Recognition of a Bdellovibrio SmpA/OmlA domain protein by a minibinder

A surface built largely from β-strands presents charged, polar and aromatic side chains close together. A partner must cover the nonpolar groups while leaving the charges either paired or in contact with water. This is the problem that the lipoprotein SmpA/OmlA domain-containing protein of Bdellovibrio poses to a helical minibinder of 70 residues. Every structure and every judgment of binding here comes from computation, not from measurement.

Target sequence: MLKTLSAVILSAGLTLSLPASADGFAATFKAKYLPKKLASVTPGKTTKAEVTKLLGKPLKTENKDTLLFYKTGSLDYDTTIEIKDGKVQSFYHRIPEGNVHLKDVQALLPEDAQKDESEVGHGEGTETQIEHDGVRLAVKNTKTSPIVSYFESAKP

Starting binder: MRELVREIERELRQRPGEPRDAPFIVRIARRVAPRFEGVSLEDIYQFLKDFFEKYPGLPYDRLYEFFLAR

Modelled complex:
């Protein structure tokens, strides 16, 4: 396993790139950190036909074509979309290791929302999560700083 | 890889009593795949789908044996 270099060249402008936005945390996170094709995917609103138009043919479908597997970023099968009643019920995107740090997410949250972090699971399976504005982010520790490992968004 | 199967088993054992359907399987895969470089969500999804089809009794102590036999 390669120990990732965490000495990322951070511009001061990038660390200050967006103030807390009236557009909401979910929209800002999607625009900044997810592949562009996923930015307009909205659980509860986006239809299966619109997903096909945005993302093309899935790499694989399961569960009677209601579970769609895609590659939208750099990793194979990094995206799954669950369809219910013809619309997106949820989507998930795996975030390449080191692309998004916990600090980057906390900088996007209003100060009073910093308490949306929680731990789930037990023992060695414990996962830190941030649930805010209809999205769930998973955080895992590394030797240098905690990173975001995946993004989920689901119909309210 | 033994660590992969161990993590899958741990996630399964933390969720007793849930239906073992495709949404459940993908939820396990979504959580575990990011812990392992080179393992896709689809790898885990298909592995568990095949396991549950073969072993409806849910004998998780056979997960590693099943992994090796694939």
């Amino acid at each position: 396993m390669l120990k990732t270099l965490s000495a990322v060249i951070l511009s001061a402008g990038l660390t200050l790139s967006l103030p807390a936005s009236a557009d909401g945390f979910a929209a800002t996170f999607k625009a900044k950190y997810l592949p562009k094709k996923l930015a307009s995917v909205t659980p509860g609103k986006t239809t299966k036909a619109e997903v096909t138009k945005l993302l093309g043919k899935p790499l694989k479908t399961e569960n009677k074509d209601t579970l769609l597997f895609y590659k939208t970023g750099s990793l194979d099968y990094d995206t799954t979309i669950e369809i219910k009643d013809g619309k997106v019920q949820s989507f998930y995107h795996r975030i390449p290791e080191g692309n998004v740090h916990l600090k980057d997410v906390q900088a996007l949250l209003p100060e009073d929302a910093q308490k949306d972090e929680s731990e789930v699971g037990h023992g060695e399976g414990t996962e830190t999560q941030i649930e805010h504005d209809g999205v769930r982010l998973a955080v895992k520790n590394t030797k240098t700083s905690p990173i975001v490992s995946y993004f989920e968004s689901a119909k309210p | 890889m033994r660590e992969l199967v161990r993590e899958i088993e741990r996630e399964l054992r933390q969720r007793p009593g849930e239906p073992r359907d495709a949404p459940f399987i993908v939820r396990i895969a979504r959580r575990v795949a990011p812990r392992f470089e080179g393992v896709s969500l689809e790898d885990i999804y298909q592995f568990l789908k095949d396991f549950f089809e073969k072993y409806p009794g849910l004998p998780y102590d056979r997960l590693y044996e099943f992994f090796l036999a694939r």

At the start, V26 in the binder's second helix and L41 and Y45 in its third cover a patch formed by target L67, F69 and T80. Binder R30, E42 and K49 form salt bridges with target E152, K60 and E62, respectively, while the backbone of binder A33, F36 and V39 hydrogen-bonds to target R94. Each variant is made from the incumbent, the best design so far, and compared with it.

1. E42Y, in the third helix, is predicted to stabilize the complex, and this variant becomes the incumbent. The glutamate lies against target K60, F69 and Y77. Tyrosine keeps these neighbours and gives up the salt bridge to K60, but also touches and hydrogen-bonds to target E62. Elsewhere, binder V26 reaches target F69. An aromatic ring plausibly covers this partly aromatic surface better than a carboxylate does.

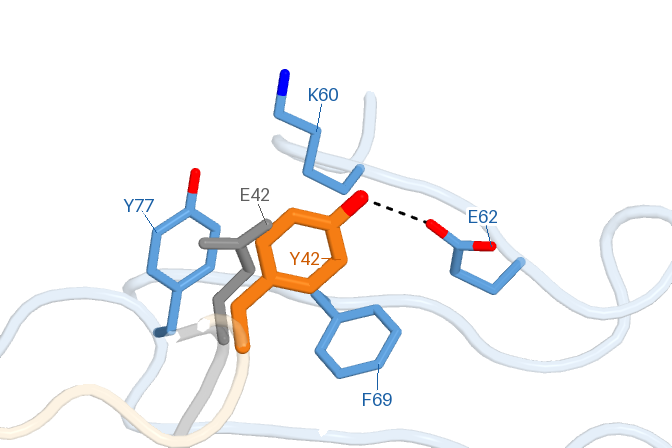
E42Y, with the old side chain in gray, the new one in orange, and target K60, E62, F69 and Y77 in blue. These views use one predicted model apiece and draw its polar contacts as dashes; only those that persist from model to model count as bonds in the text.

2. Y42L is inferior by the score, so tyrosine stays. Leucine still meets target K60, F69 and Y77 but does not reach E62, and binder V26 loses contact with target F69 and T80. Nonpolar character alone seems insufficient at position 42, where the length and flat face of a ring may matter.

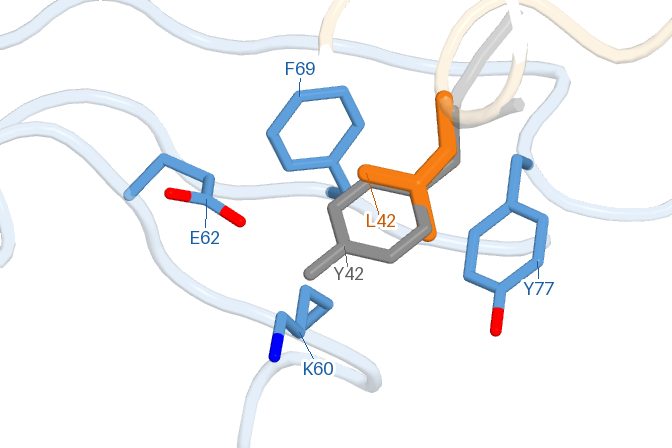
Y42L among target K60, E62, F69 and Y77.

3. With A22I, in the second helix, the prediction is a destabilized complex, and alanine is retained. Both side chains rest against target N63. Although binder R30 gains a salt bridge to target E82, binder V26 parts from target F69 and T80. The bulky, branched isoleucine may alter how the helix sits on the strands.

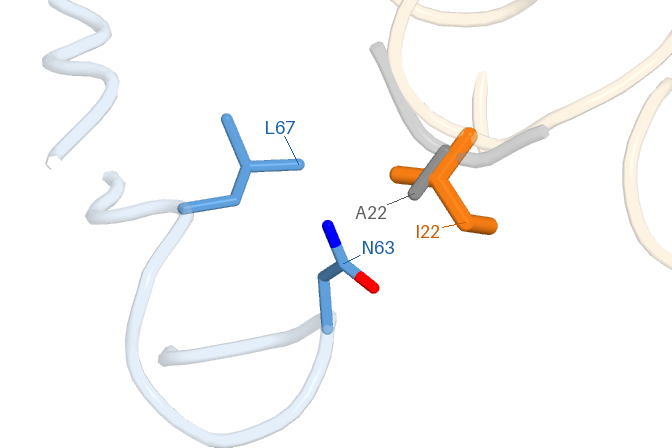
A22I beside target N63 and L67.

4. I28V and Y42E together give a variant that is inferior by the score, and neither is kept. Position 28, in the second helix, has no lasting target contact in either form. Glutamate 42 recovers its salt bridge to target K60 but loses the ring's contacts with E62 and F69. The first variant points to this reversal as the likely cause, though an effect of I28V cannot be excluded.

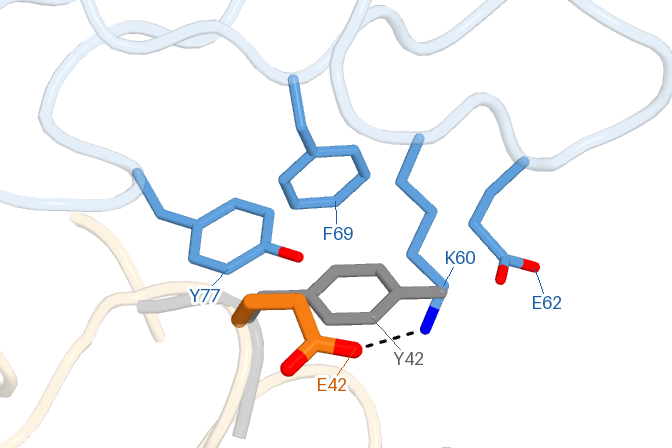
Y42E with target K60, E62, F69 and Y77.

5. The pair S40T and L41A is superior by the score, and both join Y42 in the new incumbent. In the loop before the third helix, threonine settles against target Y77, which serine only grazes. In the helix itself, alanine gives up the leucine's packing against target F69, T80 and Y92. The added methyl at 40 may help, or the smaller residue at 41 may relieve crowding, but the two effects cannot be separated.

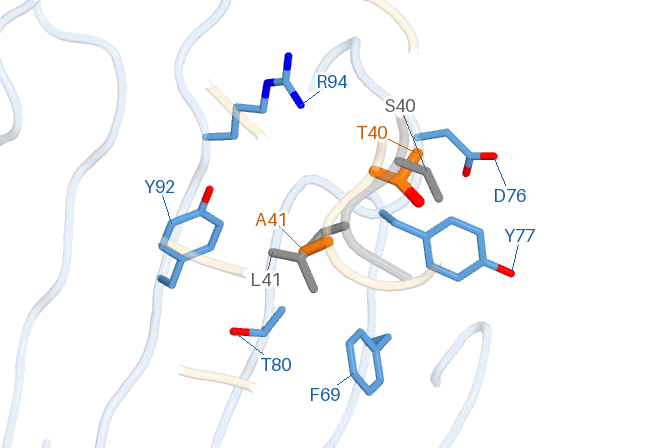
S40T and L41A near target F69, D76, Y77, T80, Y92 and R94.

6. A22Y with A33W, both in the second helix, is predicted to destabilize the complex greatly, and the incumbent stands. Tyrosine extends beyond target N63 to E62 and L67, while tryptophan lies against target R94 in place of the alanine's backbone hydrogen bond. The binder shifts, and its R30 loses hydrogen bonds to target S90 and the T80 backbone. One or both rings apparently gain contacts at the expense of the overall fit.

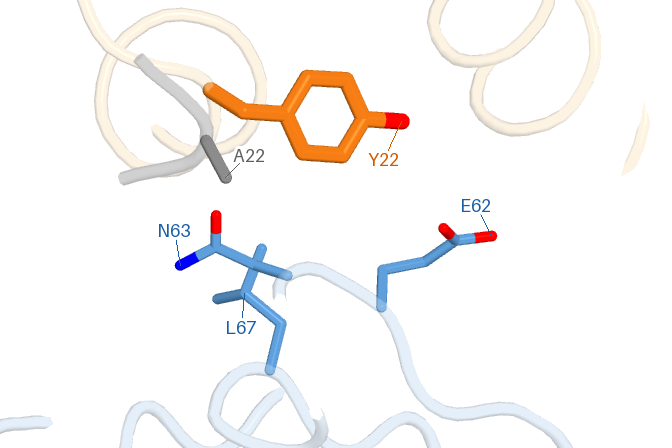
A22Y alongside target E62, N63 and L67.

7. Combining P23H in the second helix with Y45D in the third yields a far inferior variant by the score, and it is dropped. In the incumbent, P23 touches target E82, and Y45 covers target E62, L67 and F69. The variant cannot be placed reliably, so its contacts are unknown. Aspartate would remove an aromatic surface and bring negative charge near target E62, a plausible penalty, but the histidine may also contribute.

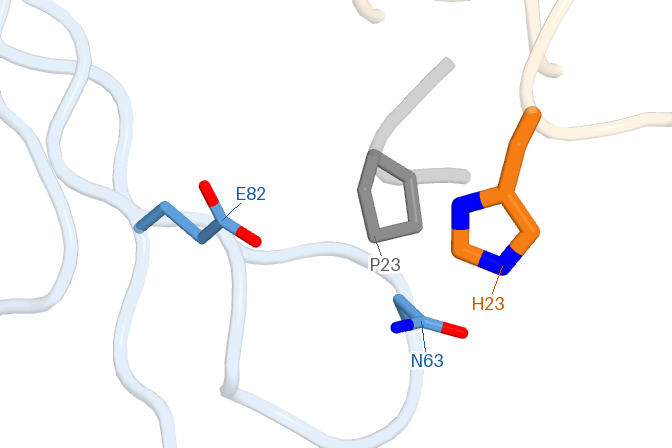
P23H, laid onto the earlier design's pose, with target N63 and E82.

8. Q14E leaves the score essentially unchanged and is not adopted. Neither residue at this first-helix position contacts the target persistently, which probably explains why the added charge matters so little.

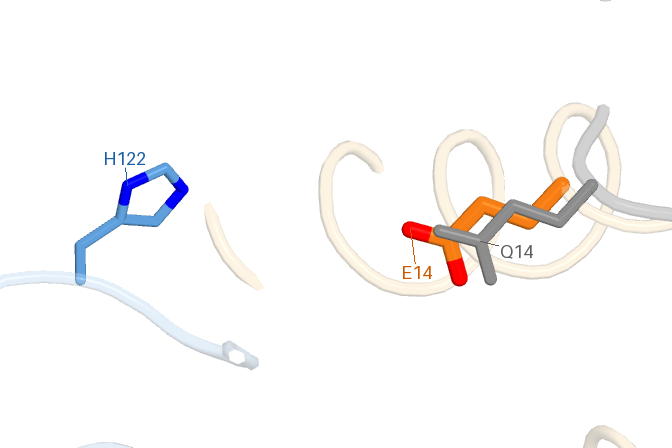
Q14E and target H122.

9. By the score, Y42F is equivalent to the incumbent, which keeps its tyrosine. Phenylalanine lacks the hydrogen bond to target E62 but still lies against K60, E62, F69 and Y77. Read alongside the leucine and glutamate variants, this suggests that the ring supplies the benefit and the hydroxyl adds little.

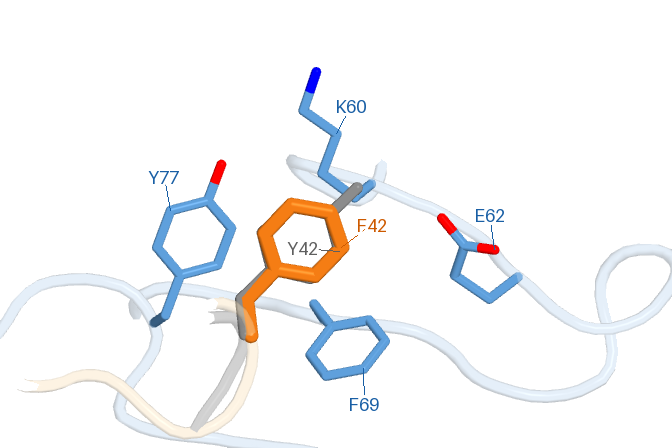
Y42F amid target K60, E62, F69 and Y77.

10. P23S is predicted neither to stabilize nor to destabilize the complex, so proline remains. Serine replaces the proline's packing against target E82 with a hydrogen bond to the same residue. Such a bond may only repay the cost of removing water from its partners.

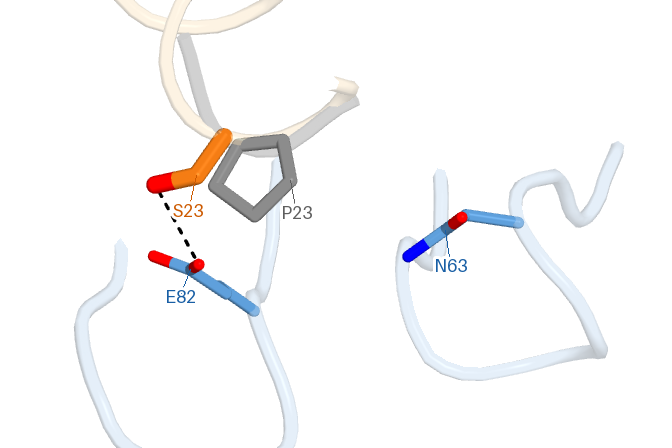
P23S next to target N63 and E82.

11. Q14K and V26L together score level with the incumbent and are not carried forward. Lysine only brushes target S118, and leucine covers target L67, F69 and T80 as valine does. Binder R31 gains a salt bridge to target E152, while binder P23 loses target E82. The patch beneath position 26 appears to accept either aliphatic side chain.

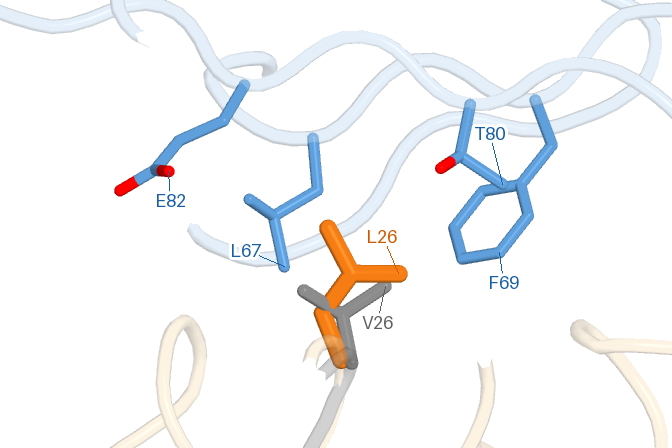
V26L with target L67, F69, T80 and E82.

12. A33Y alone is predicted to destabilize the complex severely, and alanine stays. The ring meets target Y92 and R94, but the backbone hydrogen bond to R94 disappears. The binder moves, and its P23, V26 and P34 lose contact with target E82, T80 and R94, respectively. Position 33 seems to have no room for a large ring, which may also account for much of the loss in variant 6.

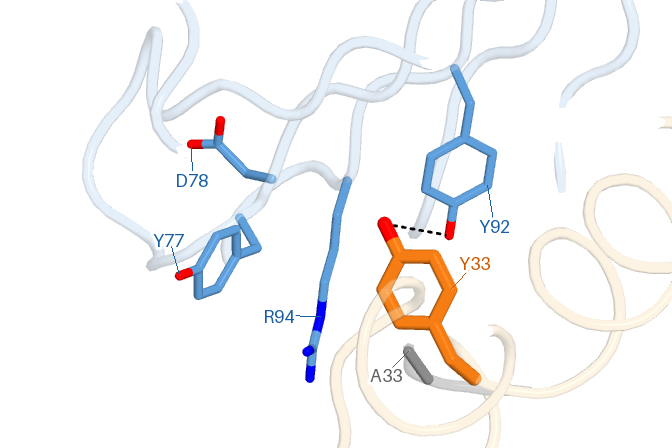
A33Y near target Y77, D78, Y92 and R94.

13. V39A, in the loop between the second and third helices, is neutral by the score and is set aside. Both residues hydrogen-bond to target R94 through the backbone, an interaction that apparently does not need the valine's methyl groups.

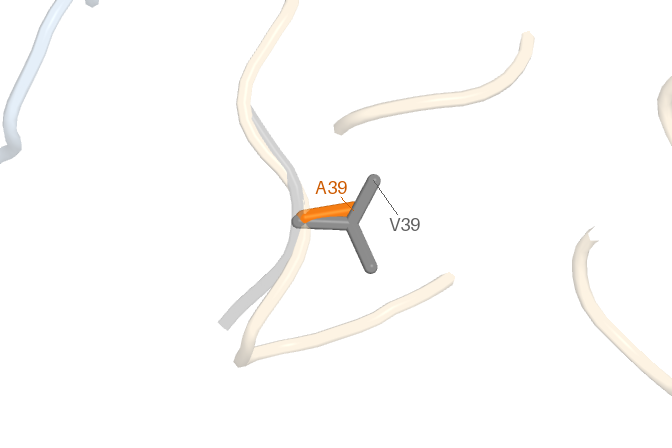
V39A, with no target residue close enough to be drawn.

14. For A22P with D43E, predicted stability is about the same, and the incumbent is kept. Proline touches target N63 as alanine does, and position 43, in the third helix, makes no sustained target contact with either acid. The compact proline may fit where isoleucine is awkward.

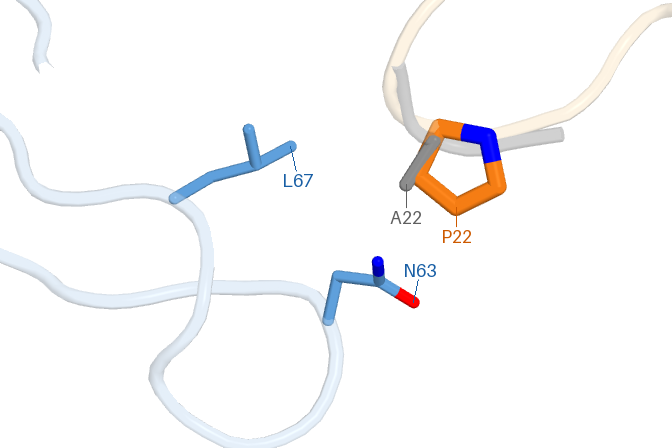
A22P beside target N63 and L67.

15. R31M, in the second helix, combined with A41F is far inferior by the score, and both are discarded. Methionine removes a positive charge near target R136 and scarcely reaches Y150. Phenylalanine lies against target R94, whereas alanine skims F69, Y77 and T80. Binder V26 also loses target F69 and T80. Crowding by the ring is a reasonable inference, although neither substitution is tested alone.

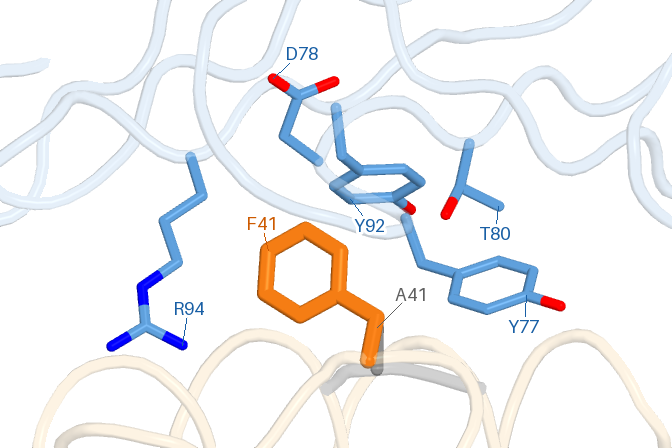
A41F among target Y77, D78, T80, Y92 and R94.

16. R10I, in the first helix, makes no appreciable difference to the score and is not retained. Arginine has only glancing contact with target G121 and H122, and isoleucine with E124 and G125, so there is probably little to gain or lose.

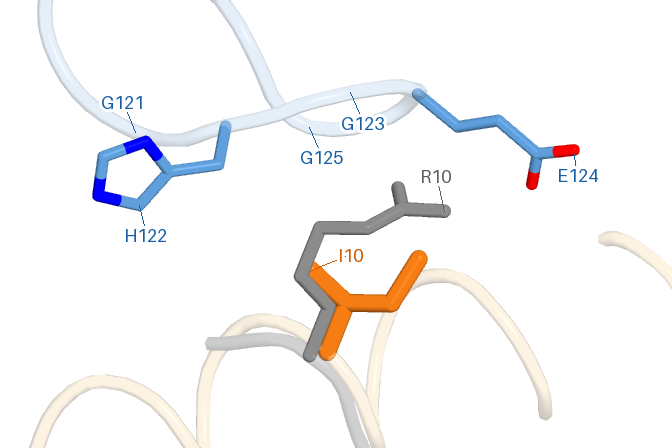
R10I near target G121, H122, G123, E124 and G125.

The best design overall is variant 5, which carries E42Y, S40T and L41A. It is far superior to the starting binder by the score, and its interface is modelled with confidence.

Final binder: MRELVREIERELRQRPGEPRDAPFIVRIARRVAPRFEGVTAYDIYQFLKDFFEKYPGLPYDRLYEFFLAR

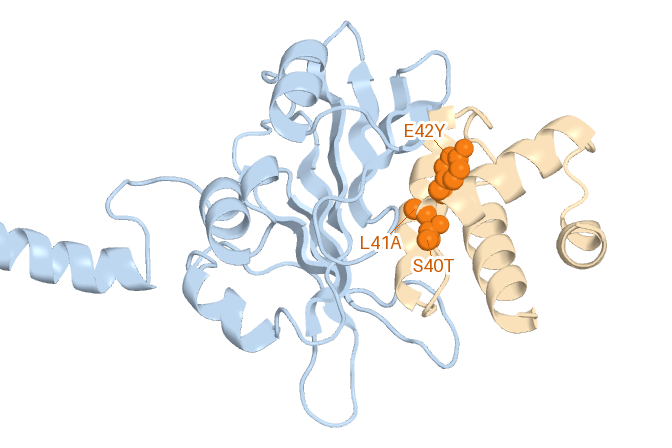
The whole final complex, with the target in pale blue, the binder in pale orange and the side chains from S40T, L41A and E42Y as orange spheres.

For this target, the predictions favor an aromatic ring, tyrosine or phenylalanine, at binder position 42, spanning target K60, E62, F69 and Y77. Beside it, binder Y45 and an aliphatic residue at 26 cover target L67 and F69. Threonine at 40 and alanine at 41 are favored as a pair, as is a compact residue at 22.

Polar contacts complete the modelled interface. Binder R30 engages target T80, S90 and E152, and binder R35 and K49 pair with target E127 and E62, though no variant tests these binder positions. Target R94 is held by the binder backbone at 33, 36 and 39, an arrangement that a small residue at 33 appears to preserve.

The predictions disfavor a large ring at binder position 33, isoleucine at 22, and leucine or glutamate at 42. On the weaker evidence of paired substitutions, they also argue against phenylalanine at 41 and aspartate at 45. They favor side chains that cover the mixed surface while leaving the binder's second helix seated on the target's strands.